Reading a nanobody interface with the ParE toxin

The starting design is a 122-residue nanobody set against a helical face of ParE, the toxin of a type II parDE toxin-antitoxin system from Weeksellaceae.

Target sequence: MFEIIWENQASEEFLEILEYWNNHNGSNSYSRKLFVEIKEAEELLEKNPEAGSETNFKKVKRLIILDNFSLFYTVSKKENYIYILSIWDNRRNPNLLNFK

Starting nanobody: QVQLQESGGGLVQAGGSLRLSCAVSGSTSNIFVIGWYRQAPGKQREFVASIYEFNFIVYRDSVKGRFTISRDNAKNTVYLQMNSLKPEDTAVYYCNAETYKKKRGRSFEDYWGQGTQVTVSS

Backbone model:
Amino acid sequence: MFEIIWENQASEEFLEILEYWNNHNGSNSYSRKLFVEIKEAEELLEKNPEAGSETNFKKVKRLIILDNFSLFYTVSKKENYIYILSIWDNRRNPNLLNFK
Amino acid sequence: QVQLQESGGGLVQAGGSLRLSCAVSGSTSNIFVIGWYRQAPGKQREFVASIYEFNFIVYRDSVKGRFTISRDNAKNTVYLQMNSLKPEDTAVYYCNAETYKKKRGRSFEDYWGQGTQVTVSS
Repeated sequence: MFEIIWENQASEEFLEILEYWNNHNGSNSYSRKLFVEIKEAEELLEKNPEAGSETNFKKVKRLIILDNFSLFYTVSKKENYIYILSIWDNRRNPNLLNFK
Repeated sequence: QVQLQESGGGLVQAGGSLRLSCAVSGSTSNIFVIGWYRQAPGKQREFVASIYEFNFIVYRDSVKGRFTISRDNAKNTVYLQMNSLKPEDTAVYYCNAETYKKKRGRSFEDYWGQGTQVTVSS
């Protein structure tokens, strides 16, 4: 079973999204849904690392979360790791997407 | 069932500090977020700070840098350290915990404490 490793960029992006929605809504009402969807996505990837779609980025796969976010990741079969590279709001300009 | 008990409120002068405590008991294993909300008279209850599983911590913008949420798992207690208090921080502060169970779809439950009064005099 694969282990999930969050890269610093992905962790910072996730924190920013949670903080934005809690401030915008004055509550956890949206952020709790996103948090749970991310945890369920981690469980899926631990069992099936190939569940995501291919992307134009070499060796990078994508899962859609709550219709509006993409979870970008890579798989190291040698190490049995899955690296979470980014959580991205799909409504943003895609030209701004980068990893590291 | 989750039970929450707040303590540590009181009267303090502007610029002062208080530390709130939230003792958590009962069926705690499904809690994925614990946080603090506050409600001033005539206003809606508002988010102050939350600590999610794996130490994701978020703050209301107006308290960021002044307030610090922390958790002591050995004591099942969540703290809110409030520094540089202002009169506008005057409110009843509530501890909130949310649980999640995956069954046939998602089931969220909210638990609230009774609240503790914080009064900041000018």

Residues are numbered sequentially along each chain, not by an antibody scheme. The nanobody's CDR2 lies over target Leu18, Glu19 and Phe35, while framework Tyr37 and Phe47 meet the target's Gly26–Ser27 loop. CDR3 runs along the target helix bearing Arg32, Val36 and Glu40. All structures and effects on binding here are computed, not measured.

Substitutions are always in the nanobody, and ParE residues are marked as the target's. Each mutant is built on the current lead, initially the starting design, and compared with it.

1. Problem: What happens with Phe32Asn in CDR1 and Tyr100Ser in CDR3? Solution: Predicted affinity decreases sharply, and no reliable binding mode emerges. In the lead, Phe32 rests against target Arg32 and Phe35, while Tyr100 covers target Val36 and hydrogen-bonds to Glu40. Small polar side chains probably cannot replace that ring surface, though either substitution could be responsible.

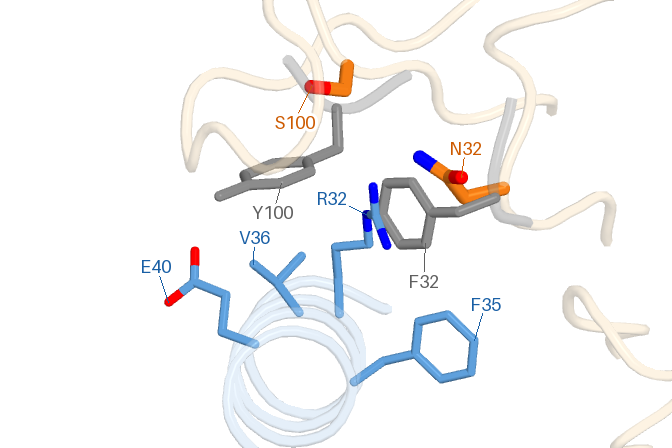
Phe32Asn and Tyr100Ser near target Arg32, Phe35, Val36 and Glu40, with old side chains gray, new ones orange and target residues blue. Here and below, any dashes link polar atoms that lie close in one sampled model; the text counts only contacts that most of the models share.

2. Problem: How does the lead respond to Ile57Val in CDR2 with Asp110Tyr in CDR3? Solution: Predicted binding is much weaker, and the mutant cannot be placed with confidence. Ile57 only grazes target Leu15, whereas Asp110 forms a salt bridge with target Arg32. Tyrosine carries no negative charge, making the lost bridge the likelier cause.

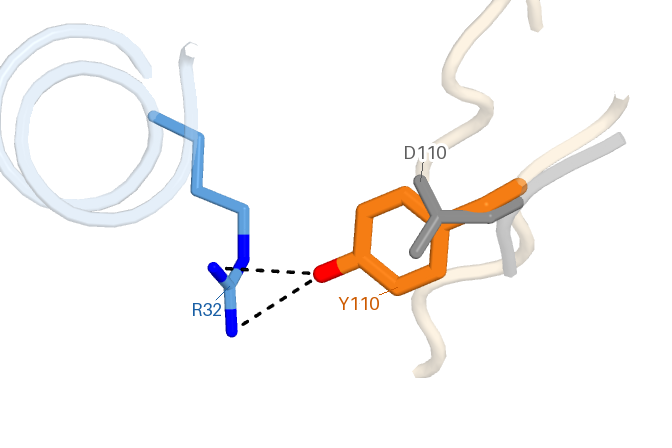
Asp110Tyr beside target Arg32.

3. Problem: What follows from Tyr59Ser in CDR2 with Tyr100Trp and Asp110Asn in CDR3? Solution: Predicted affinity is far lower, and the complex is uncertain. Asparagine keeps aspartate's shape but not its charge for target Arg32, and tryptophan lacks tyrosine's hydroxyl for target Glu40. Tyr59 bonds to target Glu19 and Asn23 through its backbone, so its side chain's part is less clear.

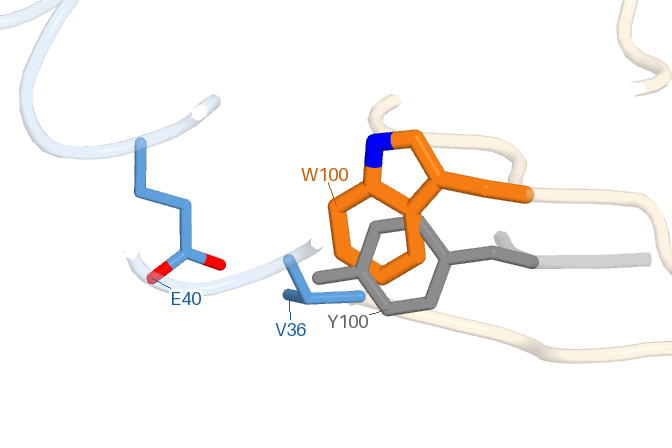
Tyr100Trp with target Val36 and Glu40.

4. Problem: What do Tyr52Thr in CDR2 and Glu98Gln in CDR3 do? Solution: Predicted affinity decreases steeply, leaving no dependable pose. Tyr52 lies against target Leu18 and Phe35 and hydrogen-bonds to Asn22, Asn28 and Ser31; threonine is probably too short to span that site. Glutamine also gives up Glu98's salt bridge to target Arg32, so the effects cannot be separated.

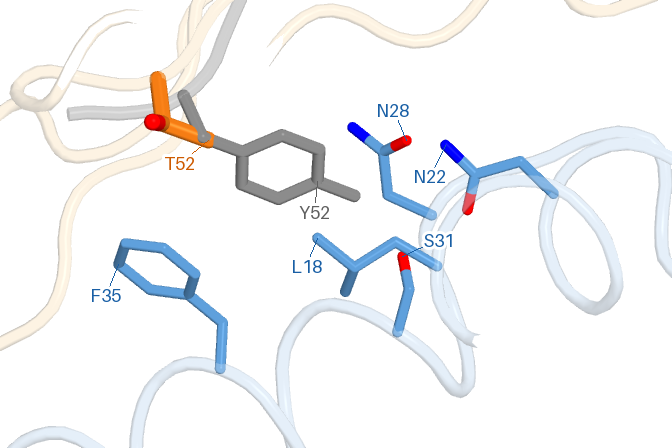
Tyr52Thr, laid onto the lead's pose, among target Leu18, Asn22, Asn28, Ser31 and Phe35.

5. Problem: How do three CDR2 substitutions, Tyr52Glu, Phe54Asn and Tyr59Thr, fare together? Solution: Predicted binding is far weaker, with no trustworthy placement. Glu52 would bring a charge beside the target's nonpolar Leu18 and Phe35, which is usually costly. The mutant also removes the Phe54 ring from target Lys39 and alters a residue whose backbone holds target Glu19 and Asn23.

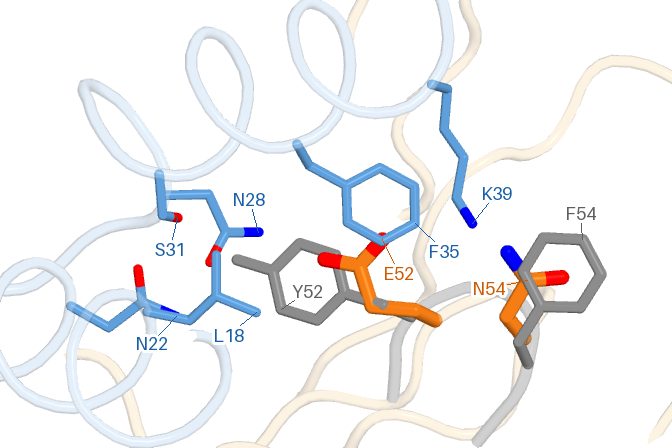
Tyr52Glu and Phe54Asn, overlaid on the lead's pose, with target Leu18, Asn22, Asn28, Ser31, Phe35 and Lys39.

6. Problem: What about Tyr52Ile with Ile57Phe, both in CDR2? Solution: Predicted affinity is much lower, and the binding mode is unresolved. Isoleucine is hydrophobic, but it offers target Leu18 and Phe35 no flat ring and cannot make tyrosine's side-chain hydrogen bonds. Nonpolar character alone may be insufficient, although added bulk at position 57, near target Leu15, could also contribute.

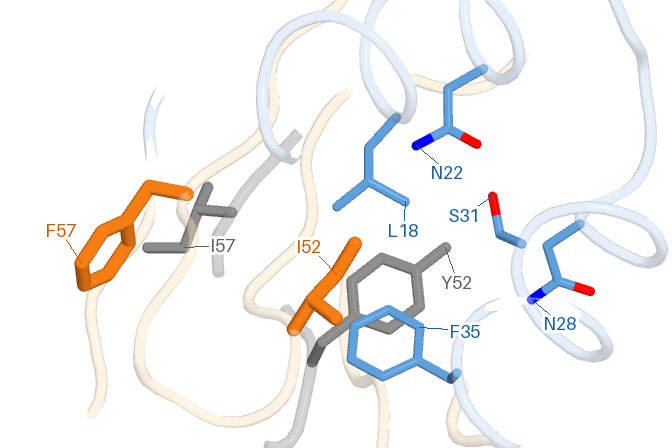
Tyr52Ile and Ile57Phe, with target Leu18, Asn22, Asn28, Ser31 and Phe35.

7. Problem: What comes of Glu98Ser and Asp110Glu in CDR3? Solution: Predicted affinity increases, and this mutant becomes the current lead. Glu98 bonded to target Asn28 and formed a salt bridge with Arg32; Ser98 simply hydrogen-bonds to that arginine, while the longer Glu110 keeps its own bridge. Phe56 gains contact with target Leu18, and Tyr100 with target Glu40. One acid and a small polar neighbor may suit the arginine better than two crowded acids.

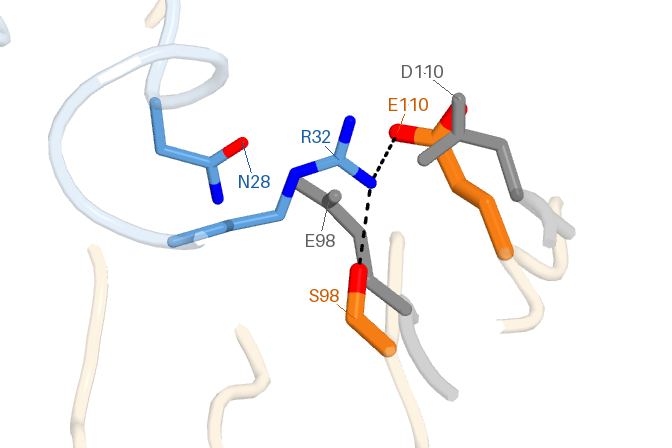
Glu98Ser and Asp110Glu beside target Asn28 and Arg32.

8. Problem: What is the effect of Phe56Leu in CDR2 with Arg106Met in CDR3? Solution: Predicted affinity is essentially unchanged, so the lead stays. Like the ring before it, Leu56 touches target Phe14, Leu15 and Leu18, but it exchanges Ser11 for Phe35. Met106 trades salt bridges to target Glu37 and Glu40 for packing along Lys33, Val36 and Glu37. New nonpolar contact may offset those bridges and a lost hydrogen bond from Tyr52 to target Asn22.

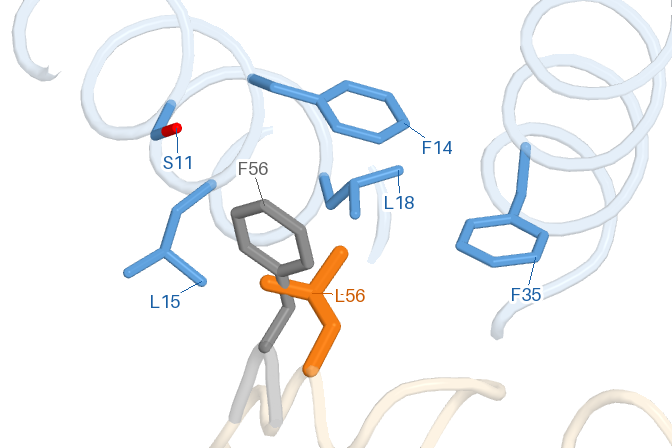
Phe56Leu with target Ser11, Phe14, Leu15, Leu18 and Phe35.

9. Problem: How do Tyr52Phe and Ile57Pro in CDR2 affect the lead? Solution: Predicted binding is stronger, and both substitutions are carried forward. Phe52 gives up hydrogen bonds to target Asn22 and Ser31 but stays against Leu18, Ser31 and Phe35 and adds Arg32, suggesting that the ring matters more than the hydroxyl. Pro57 only brushes target Leu15 and Glu19, yet may stiffen the backbone. Ser50 gains a hydrogen bond to target Asn28 as Tyr37 loses one.

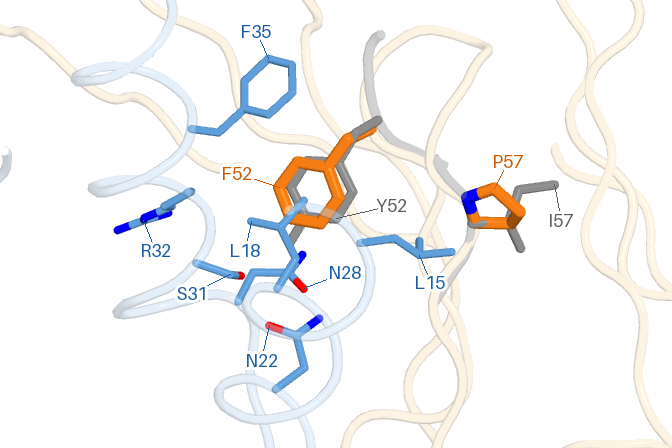
Tyr52Phe and Ile57Pro with target Leu15, Leu18, Asn22, Asn28, Ser31, Arg32 and Phe35.

10. Problem: What results from Phe52Val in CDR2 with Tyr100Asn and Lys102Met in CDR3? Solution: Predicted affinity decreases greatly, and no convincing complex forms. The mutant removes the ring beside target Leu18 and Phe35, the ring over target Val36, and the positive charge paired with target Glu43. Any of these losses could matter.

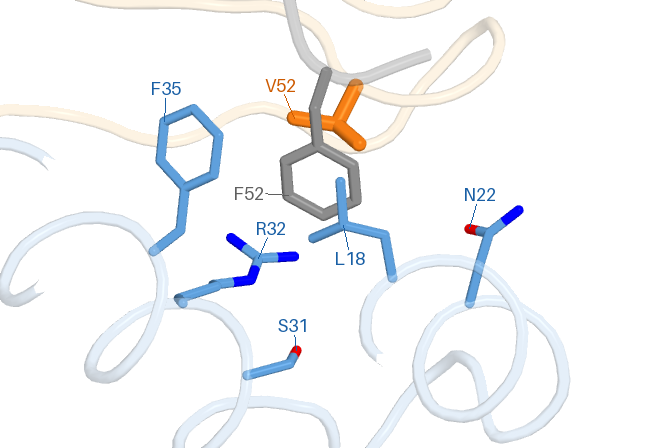
Phe52Val among target Leu18, Asn22, Ser31, Arg32 and Phe35.

11. Problem: What happens when Glu53Arg in CDR2 accompanies Glu110Asp in CDR3? Solution: Predicted binding is much weaker. Arg53 still leans on target Phe35 but loses glutamate's salt bridge to Lys39, which it may now repel. Phe56 also slips off target Phe35. Asp110 retains the bridge to target Arg32, so the charge reversal is the more obvious suspect, though the shorter acid may contribute.

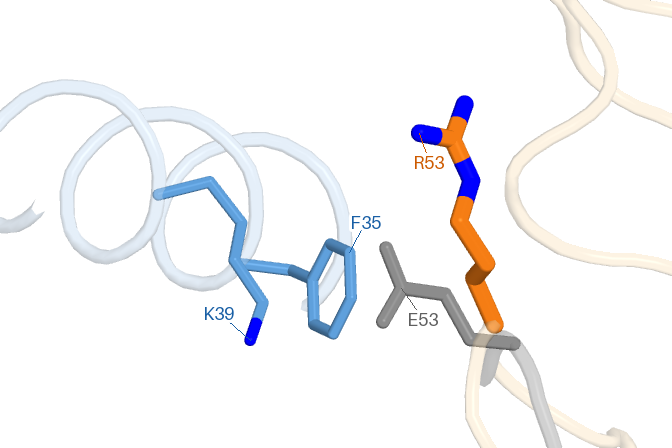
Glu53Arg beside target Phe35 and Lys39.

12. Problem: How does Val58Asn in CDR2 with Asn96Gln at the base of CDR3 compare? Solution: Predicted affinity is far lower, and the pose is in doubt. Val58 sits against target Leu18 and Glu19, where a polar amide would probably make a poor substitute for its nonpolar surface. Asn96 scarcely reaches target Asn28, so its contacts explain little.

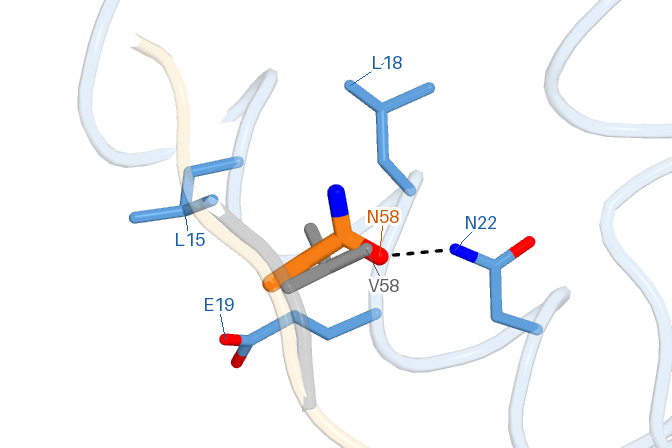
Val58Asn near target Leu15, Leu18, Glu19 and Asn22.

13. Problem: What do Phe32Ser in CDR1 and Phe52Val in CDR2 do together? Solution: Predicted affinity decreases heavily, with no settled binding mode. Both rings contact target Arg32 and Phe35, with Phe32 also reaching target Val36 and Phe52 covering target Leu18. Two much smaller side chains probably leave this shared patch exposed.

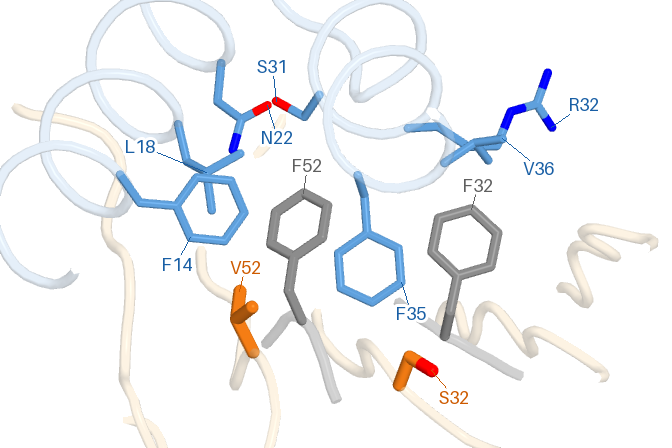
Phe52Val and Phe32Ser with target Phe14, Leu18, Asn22, Ser31, Arg32, Phe35 and Val36.

14. Problem: What follows from Val33Ser in CDR1 and Val58Gly in CDR2? Solution: Predicted binding is far weaker. Gly58 loses valine's packing on target Leu18 and only skims Glu19. Val33 lightly touched target Asn28 and Arg32, and Ser33 grazes just the former. The rings at positions 32 and 52 change partners, and Ser50 loses its bond to target Asn28, suggesting that the valines help seat their neighbors.

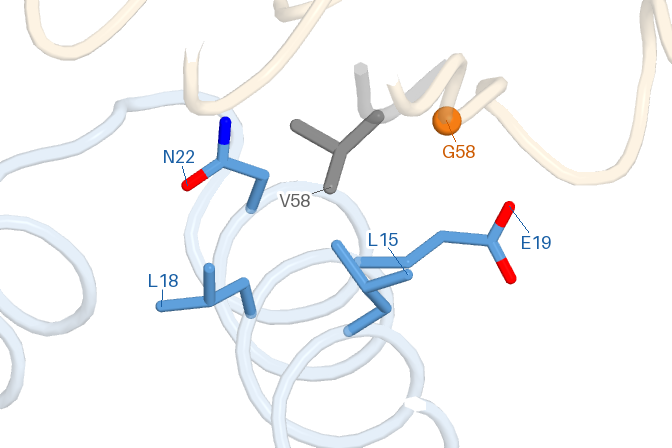
Val58Gly with target Leu15, Leu18, Glu19 and Asn22.

15. Problem: What about Glu53Leu in CDR2 and Glu110Arg in CDR3? Solution: Predicted affinity is much lower, and the mutant has no credible placement. Leucine cannot keep the salt bridge to target Lys39, and Arg110 would face target Arg32 with a like charge. Every mutant lacking an acid at position 110 has fared poorly, though always with other substitutions present.

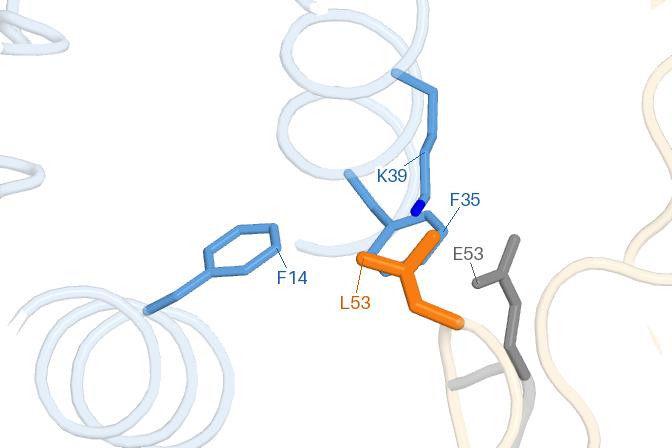
Glu53Leu, superimposed on the lead's pose, near target Phe14, Phe35 and Lys39.

16. Problem: How does the lead respond to Val33Leu in CDR1 with Phe54Gly and Phe56Ile in CDR2? Solution: Predicted affinity is higher, making this the current lead. Leu33 rests firmly on target Asn28 and Arg32, which valine only grazed, and Tyr37 regains its hydrogen bond to target Asn28. Position 54 has no steady contact before or after. Ile56 keeps target Leu15 but releases Phe14, Leu18 and Phe35, and Glu53 loses its bridge to target Lys39. The fuller fit at position 33 plausibly outweighs these losses, but no mutant isolates it.

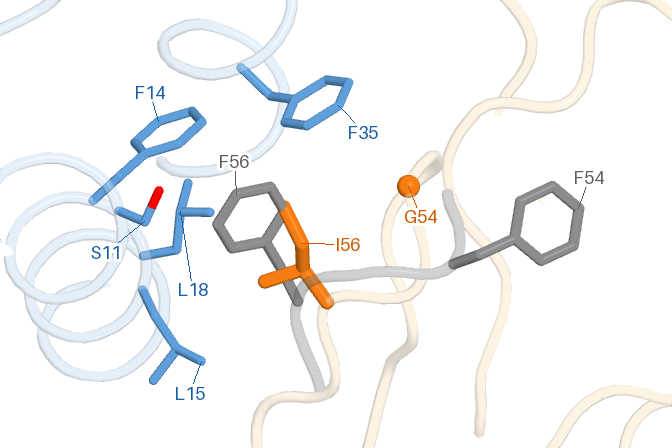
Phe56Ile and Phe54Gly with target Ser11, Phe14, Leu15, Leu18 and Phe35.

17. Problem: What comes of Ser50Leu in CDR2 and Phe108Leu in CDR3? Solution: Predicted affinity decreases sharply. Leu50 presses on target Asn28 without serine's hydrogen bond, and Leu108 keeps target Arg32 but no longer reaches Val36. Ile56 leaves target Leu15, and Tyr59 loses its backbone bond to target Glu19. A few new contacts, including a bridge from Lys102 to target Glu40, apparently do not compensate.

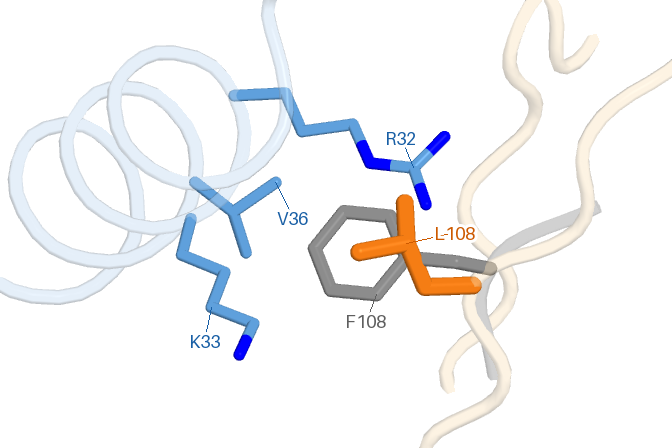
Phe108Leu beside target Arg32, Lys33 and Val36.

18. Problem: What is the effect of Leu33Arg in CDR1 with Ser50Gly in CDR2? Solution: Predicted binding is much weaker, and the arrangement of the complex is unclear. Arg33 would put a positive charge where leucine lies against target Arg32, while glycine removes the hydroxyl bonded to target Asn28. Repulsion and the missing bond may both contribute.

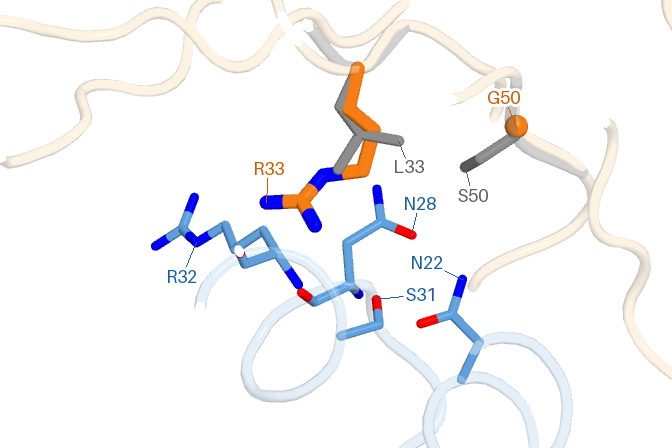
Leu33Arg and Ser50Gly, laid onto the lead's pose, with target Asn22, Asn28, Ser31 and Arg32.

19. Problem: How do Leu33Tyr in CDR1, Tyr59His in CDR2 and Ser98Asp in CDR3 fare? Solution: Predicted affinity is far lower. Tyr33 keeps leucine's contacts and adds a hydrogen bond to target Asn28, and Asp98 turns serine's hydrogen bond to target Arg32 into a salt bridge. However, His59 loses the backbone bond to target Glu19, and framework Tyr37 and Phe47 lose contacts with the target's Gly26–Ser27 loop. Extra bulk may push the framework away, at a cost that local gains cannot repay.

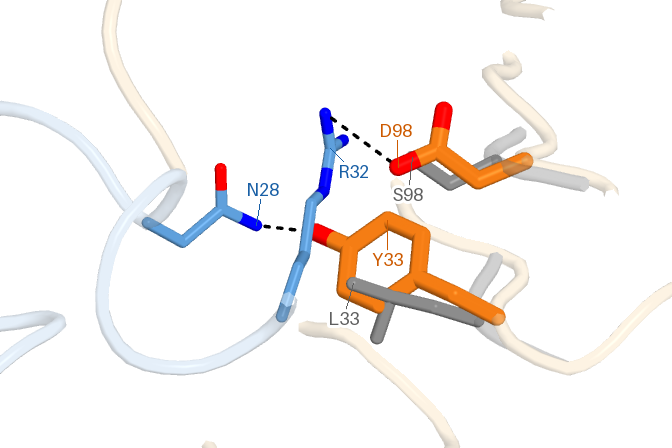
Leu33Tyr and Ser98Asp beside target Asn28 and Arg32.

The best design overall is mutant 16, with a confidently modelled interface and much stronger predicted binding than the start. It carries Val33Leu, Tyr52Phe, Phe54Gly, Phe56Ile, Ile57Pro, Glu98Ser and Asp110Glu.

Final nanobody: QVQLQESGGGLVQAGGSLRLSCAVSGSTSNIFLIGWYRQAPGKQREFVASIFEGNIPVYRDSVKGRFTISRDNAKNTVYLQMNSLKPEDTAVYYCNASTYKKKRGRSFEEYWGQGTQVTVSS

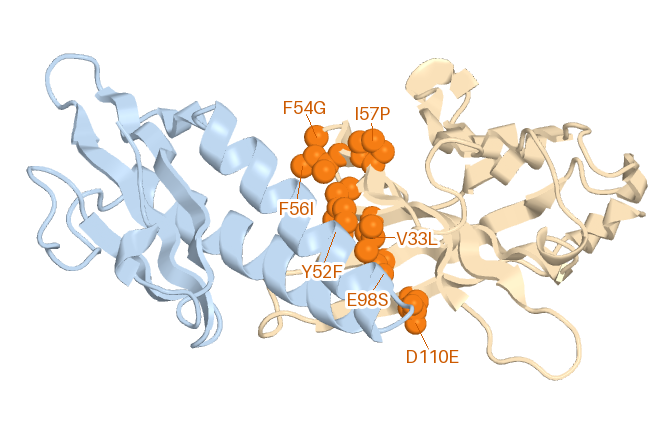
The final complex, with the target pale blue, the nanobody pale orange and side chains that differ from the start as orange spheres.

What does this target want from a binder? Since substitutions always came in groups, each preference is an inference. The predictions favor aromatic rings at nanobody positions 32, 52, 100 and 108, covering the target's Leu18, Phe35 and Val36 and the side of Arg32, with nonpolar Val58 alongside. Around target Arg32 they favor glutamate at 110, a small polar serine at 98 and a medium-sized leucine at 33. They also favor Ser50 bonded to target Asn28, Tyr37 and Phe47 seated on the target loop, and Tyr59's backbone holding target Glu19 and Asn23.

The edges appear more forgiving: position 54 accepts glycine, 56 an aliphatic side chain and 57 proline. Lys102 and Arg106 complement the target's Glu37, Glu40 and Glu43, although methionine at 106 seems tolerable. The predictions disfavor shrinking the central rings, placing positive charge near target Arg32 or Lys39, and adding bulk that loosens the framework's hold on the target loop.